The target is a bacterial DUF4411 family protein.

Target sequence: MKYFLDSNTLIEAKNRYYGMKICPAYWQWLLLQNQAFSLASIEPVKDELTKGHDELADWAKDNSTFFQGISDEDTQTAFVRVATLVAQAQGMKTGAMEEFLRGADPWLIAKALTSGATVVTHEVRNLDAKRKFIIPNLCEQLNVPYMNTFELLHNLSALFVLPHPGETPPPSSATISGSSEYTSGSPS

Starting minibinder sequence: DDDLDDDDRRRIERQFRRIKRRVESEGLNLLDDVSFEEFYDFYKREKRNGNEPNFIVRMVLNALLQ

The predicted pose of the binder on its target:
């Protein structure tokens, strides 16, 4: 896998950016990229999503192969590396360490470390964050690359299109109708 | 449930010791003072309480909250 998605990335996609009723193509695109071994998430993220008891929880249960396990020795060793950095942090709010280590985020960073992968998160780098641990700060300490969903879509050349009105859509292939200038993949 | 048999315990102990040795070989000392008995007690307790049966999280938290 090249990319691993955090919980909030999927939650914000469902609630704000790519609602499942407005943009089902985004959710199918995620599955296609997973089948192509480009992106995934992890079982701790699935467990967090299923607590929501909503469309996203149902999607996560229906697509369990999108979520990789964490029980392999390499991922567990990398989790301890993440935990060691967290334990060394100074000035953090009481309980921030335990709250972070019980969640999915340290496992996501650990999985990315062992896979040579990029973390997908909407958290923003903030070196002054003392109330909770945040993914960008730890990723930078561990030299793990990270990006947001919009950067991910660009990097994987995502394209979501509508059929043209009054045209016969393709049976099962690209959603772009060939009868219009809208398909201008002009070379430069 | 709580009914882990001796084969389960041996399998879990092998995984625990393998990871502990690997962590130590990478120069990480976080788990140096965590015994398998402490880990196995946390593993059983977390499973009984309906929490995730993630044994290494409990080892790490035990090491950090002592």
């Amino acid at each position: 896998m090249k990319y691993f998605l955090d919980s909030n990335t999927l939650i914000e996609a469902k609630n704000r950016y790519y609602g499942m009723k407005i943009c089902p193509a985004y959710w199918q695109w995620l599955l296609l990229q997973n089948q192509a071994f480009s992106l995934a998430s992890i079982e701790p993220v699935k467990d967090e999503l299923t607590k929501g008891h909503d469309e996203l929880a149902d999607w996560a249960k229906d697509n369990s192969t999108f979520f990789q396990g964490i029980s392999d020795e390499d991922t567990q060793t990398a989790f301890v590396r993440v935990a060691t950095l967290v334990a060394q942090a100074q000035g953090m709010k009481t309980g921030a360490m335990e709250e972070f280590l019980r969640g999915a985020d340290p496992w996501l960073i650990a999985k990315a470390l062992t896979s040579g992968a990029t973390v997908v998160t909407h958290e923003v780098r903030n070196l002054d964050a003392k109330r909770k641990f945040i993914i960008p700060n730890l990723c930078e300490q561990l030299n793990v690359p990270y990006m947001n969903t919009f950067e991910l879509l660009h990097n994987l050349s995502a394209l979501f299109v509508l059929p043209h009105p009054g045209e016969t859509p393709p049976p099962s292939s690209a959603t772009i109708s060939g009868s219009s200038e809208y398909t201008s993949g002009s070379p430069s | 449930d709580d009914d882990l048999d001796d084969d389960d315990r041996r399998r879990i102990e092998r995984q625990f010791r393998r990871i502990k040795r690997r962590v130590e070989s990478e120069g990480l000392n976080l788990l140096d003072d965590v015994s398998f008995e402490e880990f196995y007690d946390f593993y059983k307790r977390e499973k009984r309480n309906g929490n995730e049966p993630n044994f290494i999280v409990r080892m790490v938290l035990n090491a950090l909250l002592q």

Every structure and outcome here is a computed prediction, untested in the laboratory.

Q: The binder's R58, in helix 3, has no lasting contact with the target. What does R58Y do?

A: It brings a predicted gain and becomes the running best. Y58 only grazes target R102, and binder N54 loosens against target W107. Removing a positive charge near R102 may help, though the contacts explain little.

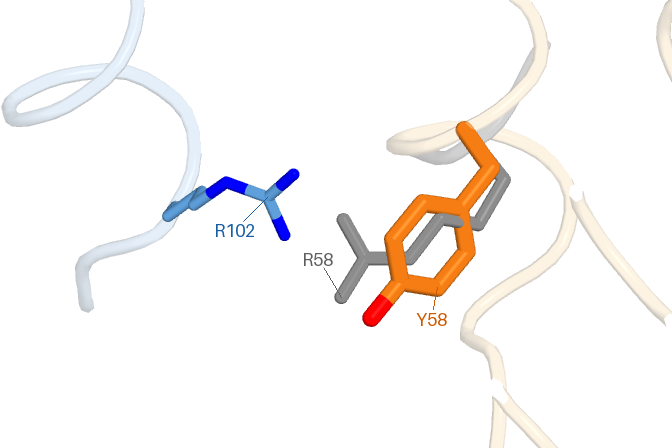
R58Y beside target R102, with the old side chain gray, the new one orange and target residues blue. These views use one predicted model apiece and draw its polar contacts as dashes; the description keeps to bonds found in a majority of the models.

Q: With Y58 carried forward, what follows from Q15S, at a helix 1 position that does not engage the target?

A: Binding is predicted to suffer. S15 stays clear of the target too, and binder N54 returns to target W107. The contacts do not explain the loss; serine may support the helix less well.

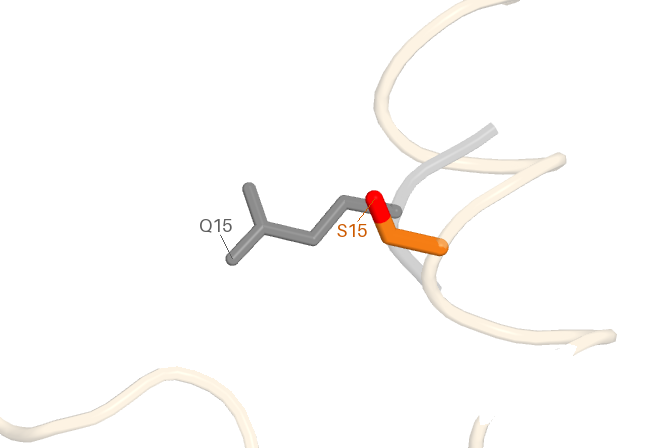
Q15S, with no target residue near enough to draw.

Q: Binder V23, in helix 1, rests against target V80. How does V23T fare?

A: The result is a predicted loss. T23 still meets V80, while binder E26 gains a salt bridge to target R81 and binder L31 reaches V80. Despite these additions, a hydroxyl probably suits this nonpolar spot less than a methyl.

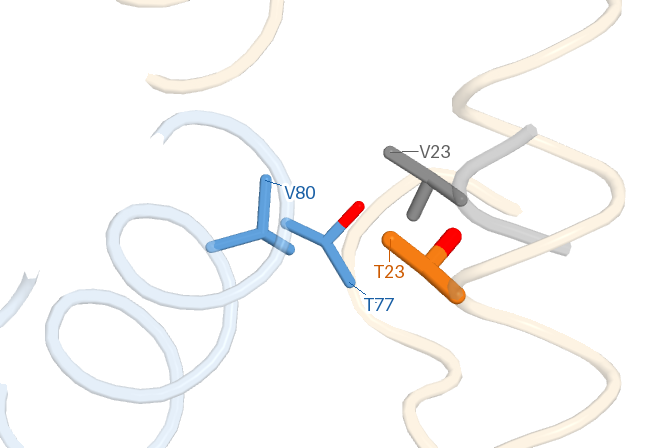
V23T with target T77 and V80.

Q: N54, in a binder loop, brushes target I70 and W107. What happens with N54Q?

A: Predicted binding is essentially unchanged, so N54 stays. The longer amide settles against I70, apparently adding little.

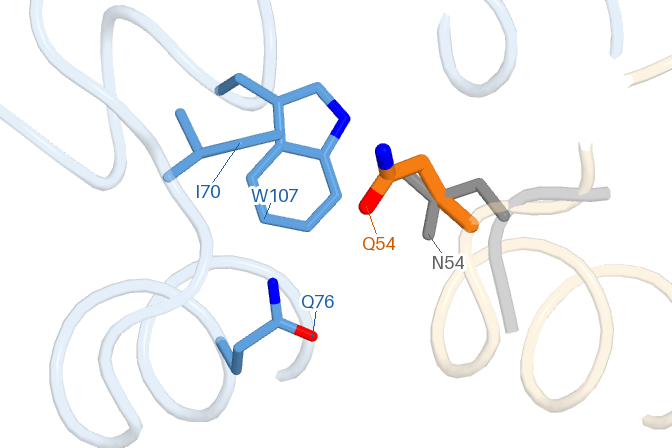
N54Q with target I70, Q76 and W107.

Q: Binder L61, in helix 3, lies against target E98, L101 and R102. What is the effect of L61R?

A: This step is predicted to impair binding severely. R61 holds no stable contact, even with acidic E98 nearby. Leucine probably fits against L101 and the carbon stems of the charged residues, where arginine would bring a positive charge close to R102.

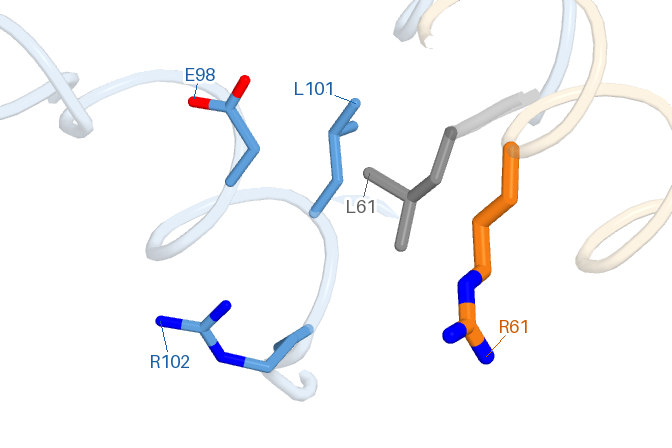
L61R with target E98, L101 and R102.

Q: Binder E26, in helix 1, leans on target T77. What does E26L do?

A: It gives a predicted loss. L26 keeps the T77 contact and adds nothing. Glutamate may be better suited to the polar surroundings, which include target R81.

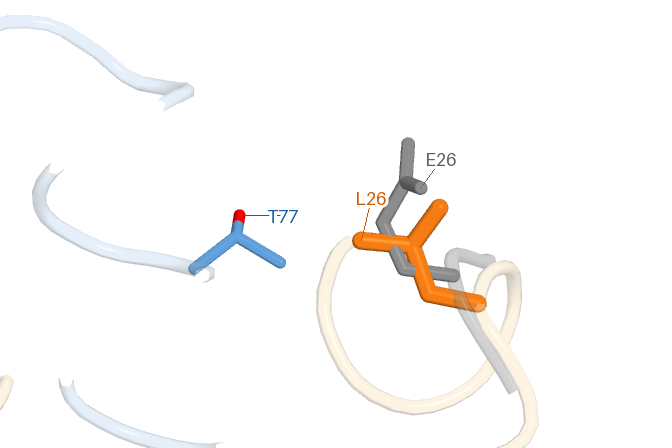
E26L with target T77.

Q: Binder N54 sits loosely beside target I70 and W107. How does N54H compare?

A: Predicted binding stays about level, and the change is not kept. H54 lies against target I70, Q76 and W107 and hydrogen bonds to Q76. Extra contacts evidently need not make a better design.

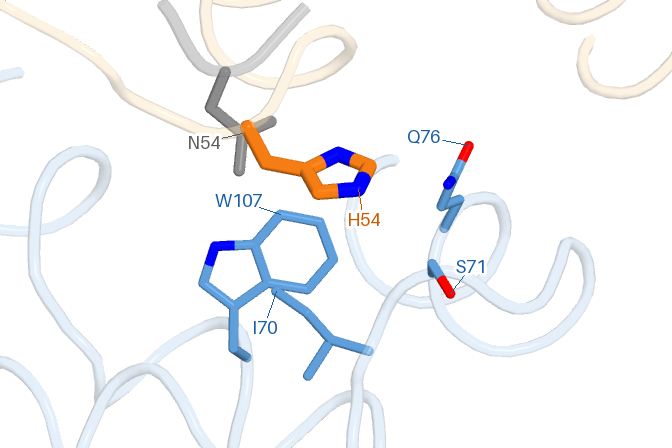
N54H with target I70, S71, Q76 and W107.

Q: In helix 1, binder R18 now only grazes target E73, while R22 forms a salt bridge with target D74. What comes of R18F/R22G?

A: A large predicted loss follows, and the binder can no longer be placed reliably. Removing both positive charges facing this acidic patch may be responsible, as may glycine's weakening of the helix. This step cannot separate the two changes.

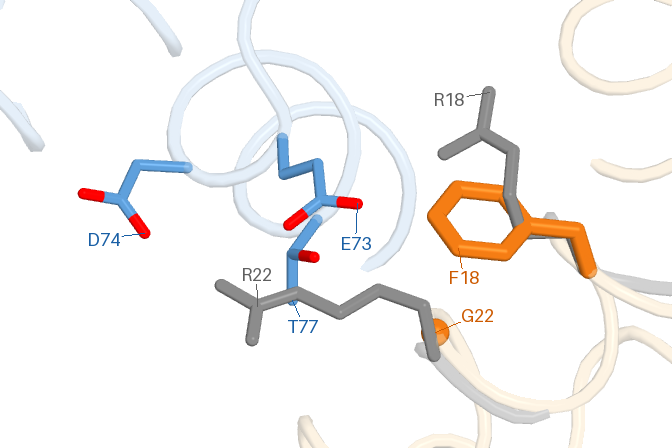
R18F/R22G laid onto the earlier design's pose, with target E73, D74 and T77.

Q: L30, in a binder loop, contacts target V80 and A83. What happens with L30Q?

A: Predicted binding drops sharply. Q30 loses its hold on the target, binder L28 leaves target V80 and R81, and the bridge from binder R22 to target D74 breaks. Binder E26 now meets V80. The leucine seems to be a nonpolar anchor that positions its neighbors.

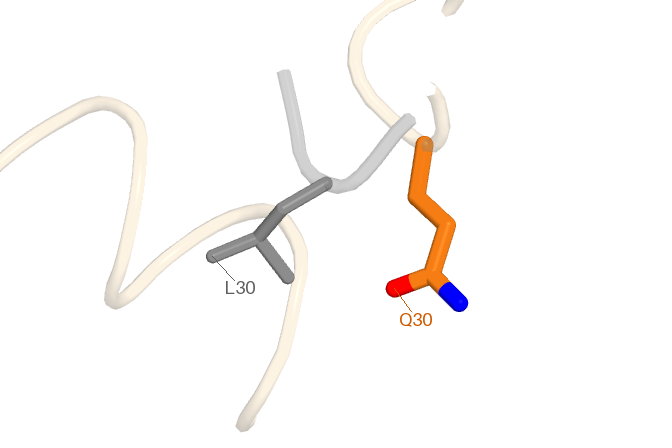
L30Q, with the old binder laid onto the new pose and no target residue near enough to draw.

Q: Binder V60, in helix 3, sits against target F79 and A83. What does V60I do?

A: It is predicted to impair binding greatly. I60 keeps both partners and reaches target V80, and binder N54 regains target W107. The contacts alone do not account for this, but the extra carbon may crowd a snug site.

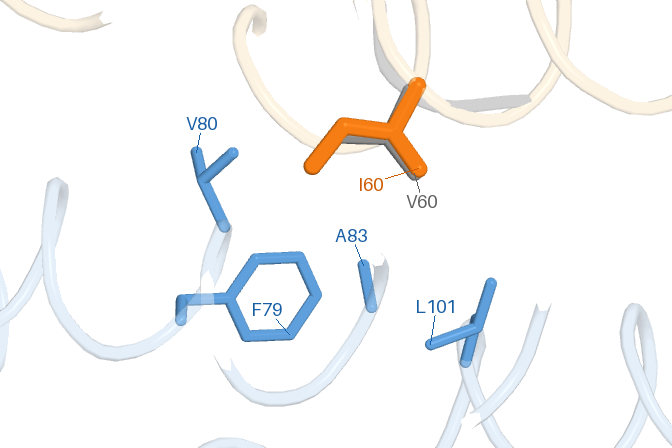
V60I with target F79, V80, A83 and L101.

Q: How does L30F fare, with a ring replacing the binder leucine that touches target V80 and A83?

A: The predicted loss is large, and the binder's placement becomes uncertain. Taken with L30Q, this suggests that the site needs leucine's size and shape as well as its nonpolar character.

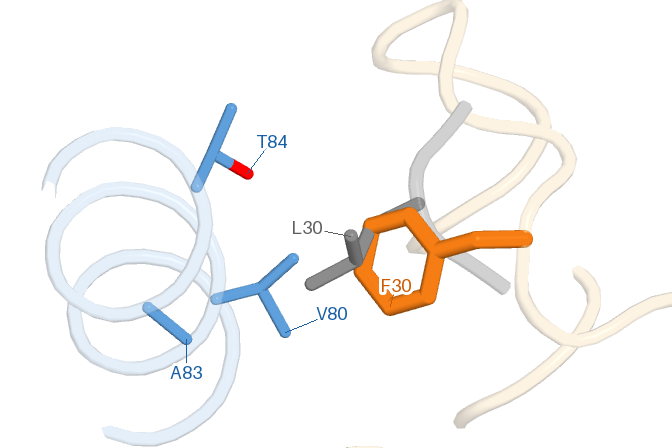
L30F with target V80, A83 and T84.

Q: Binder I56, in helix 3, nestles among target Q76, F79, V80 and W107. What follows from I56L?

A: The change is predicted to impair binding. L56 has the same partners, so the difference probably lies in how closely isoleucine's branching fits them.

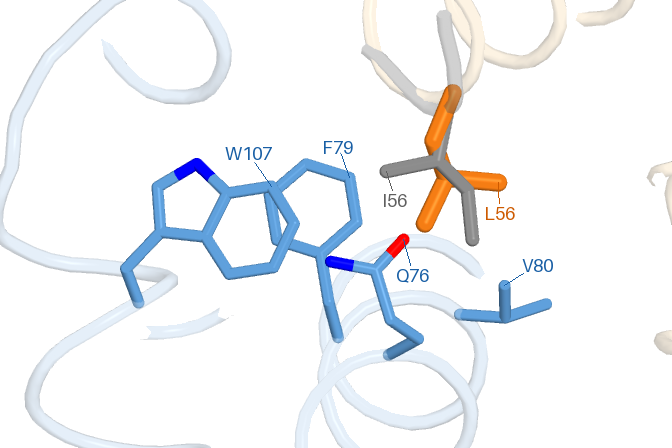
I56L with target Q76, F79, V80 and W107.

Q: Binder L64, in helix 3, meets target A87 and M97. What is the effect of L64M?

A: This step yields a predicted loss. M64 keeps those contacts and extends to target L101, but its flexible chain may fill the space less well than branched leucine.

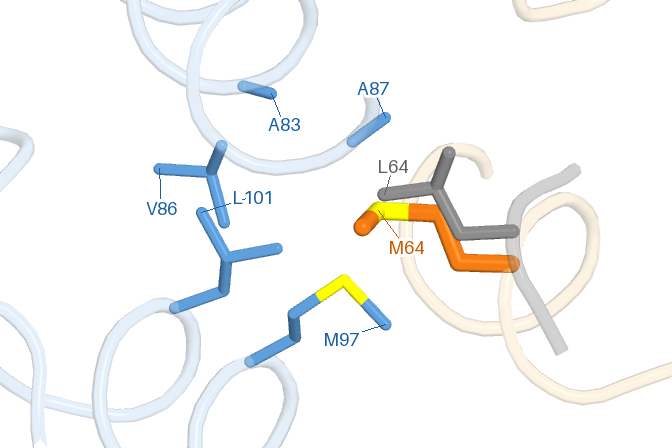
L64M with target A83, V86, A87, M97 and L101.

Q: Binder N54 skims target I70 and W107, and V57, in helix 3, lies against target F79 and W107. What does N54H/V57T do?

A: There is no clear predicted change, and neither is kept. H54 contacts I70 and W107, while T57 retains only F79. Since N54H alone is also neutral, threonine appears tolerable at position 57.

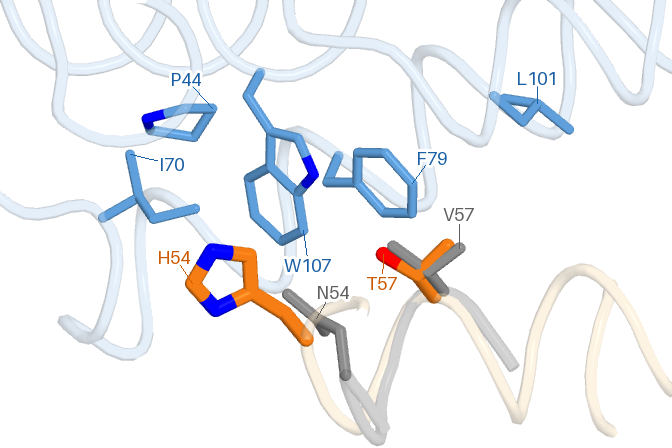
N54H/V57T with target P44, I70, F79, L101 and W107.

Q: L28, in a binder loop, rests on target V80 and R81. How does L28Y compare?

A: Binding is predicted to weaken. Y28 keeps both partners, but binder L30 loses target A83. The bulkier ring may nudge the loop out of position.

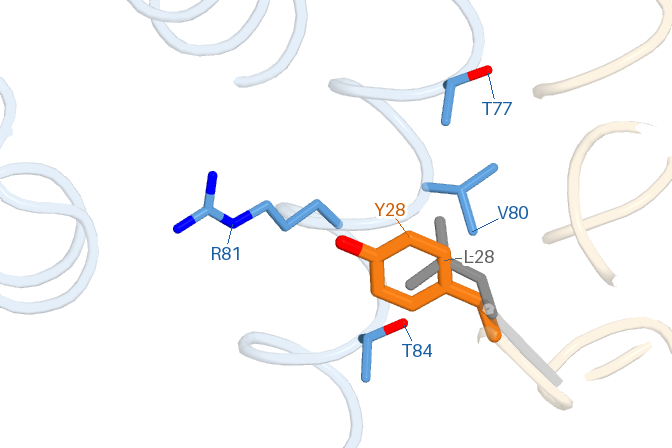
L28Y with target T77, V80, R81 and T84.

Q: Binder R22 forms a salt bridge with target D74. What happens with R22G alone?

A: The outcome is a predicted loss. G22 is only faintly in touch with target E73 and T77, and the lost charge or a less stable helix could be the cause. The loss is milder than with R18F/R22G, suggesting that R18F adds harm in that pair.

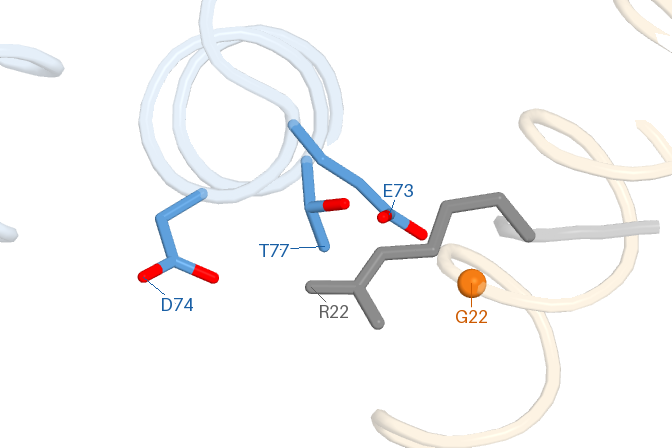
R22G with target E73, D74 and T77.

Q: Binder R22 pairs with target D74, while P53, in a binder loop, makes no lasting target contact. What comes of R22K/P53E?

A: The pair brings a large predicted gain and becomes the running best. K22 lies against target E73 in place of bridging to D74, and E53 forms a salt bridge with target R102. Binder N54 now hydrogen bonds to target Q76 and rests on W107. The new charge pair and a resettled loop are plausible reasons, but neither change is tested alone, so the credit cannot be assigned.

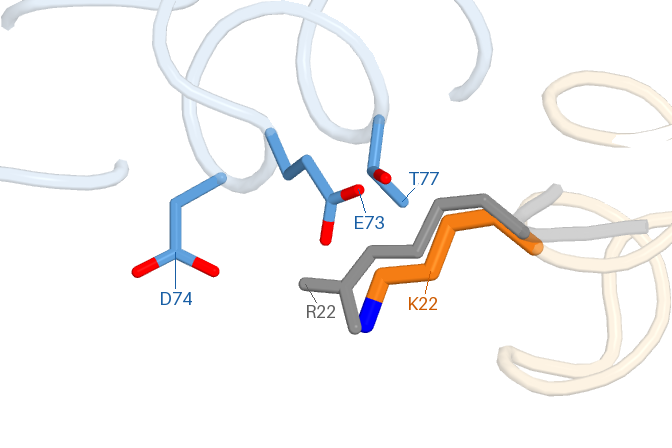
The R22K change with target E73, D74 and T77.

The overall best design is R22K/P53E/R58Y, a large predicted gain over the start, with a confidently modelled interface.

Final sequence: DDDLDDDDRRRIERQFRRIKRKVESEGLNLLDDVSFEEFYDFYKREKRNGNEENFIVYMVLNALLQ

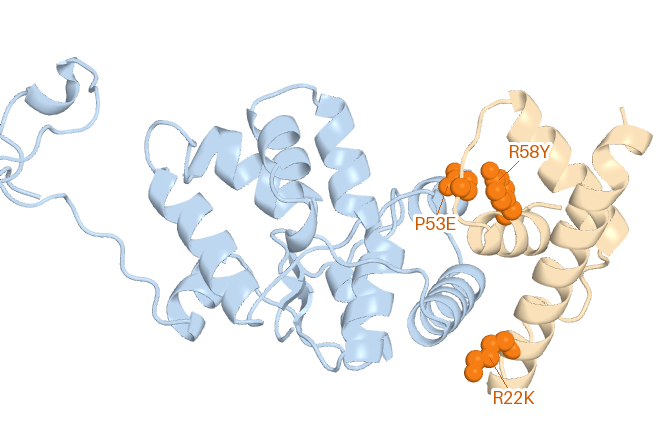
The final complex, with the target pale blue, the binder pale orange and the side chains that differ from the start as orange spheres.

The predictions favor a closely fitted aliphatic core against the target's helical face around F79, V80, A83, L101 and W107. Binder L30, V60 and L61 appear the most sensitive: leucine suits 30 and 61, and valine suits 60. Valine at 23, leucine at 28 and 64, and isoleucine at 56 also fare better than the alternatives tried. Positions 54 and 57 are more forgiving, accepting glutamine or histidine at 54 and, alongside histidine, threonine at 57.

Around that core, the predictions favor complementary charges. Binder R18 and K22 face the target's acidic E73, and glutamate is preferred to leucine at 26. Near target R102, tyrosine is preferred to arginine at 58, and binder E46 and E53 both form salt bridges with R102 in the final design.

The changes to avoid, by these predictions, are polar or charged side chains at 23, 30 and 61, extra bulk at 28, 30 and 60, and glycine or serine at the helix 1 positions where they were tried. Added contacts alone are a poor guide to predicted binding on this target.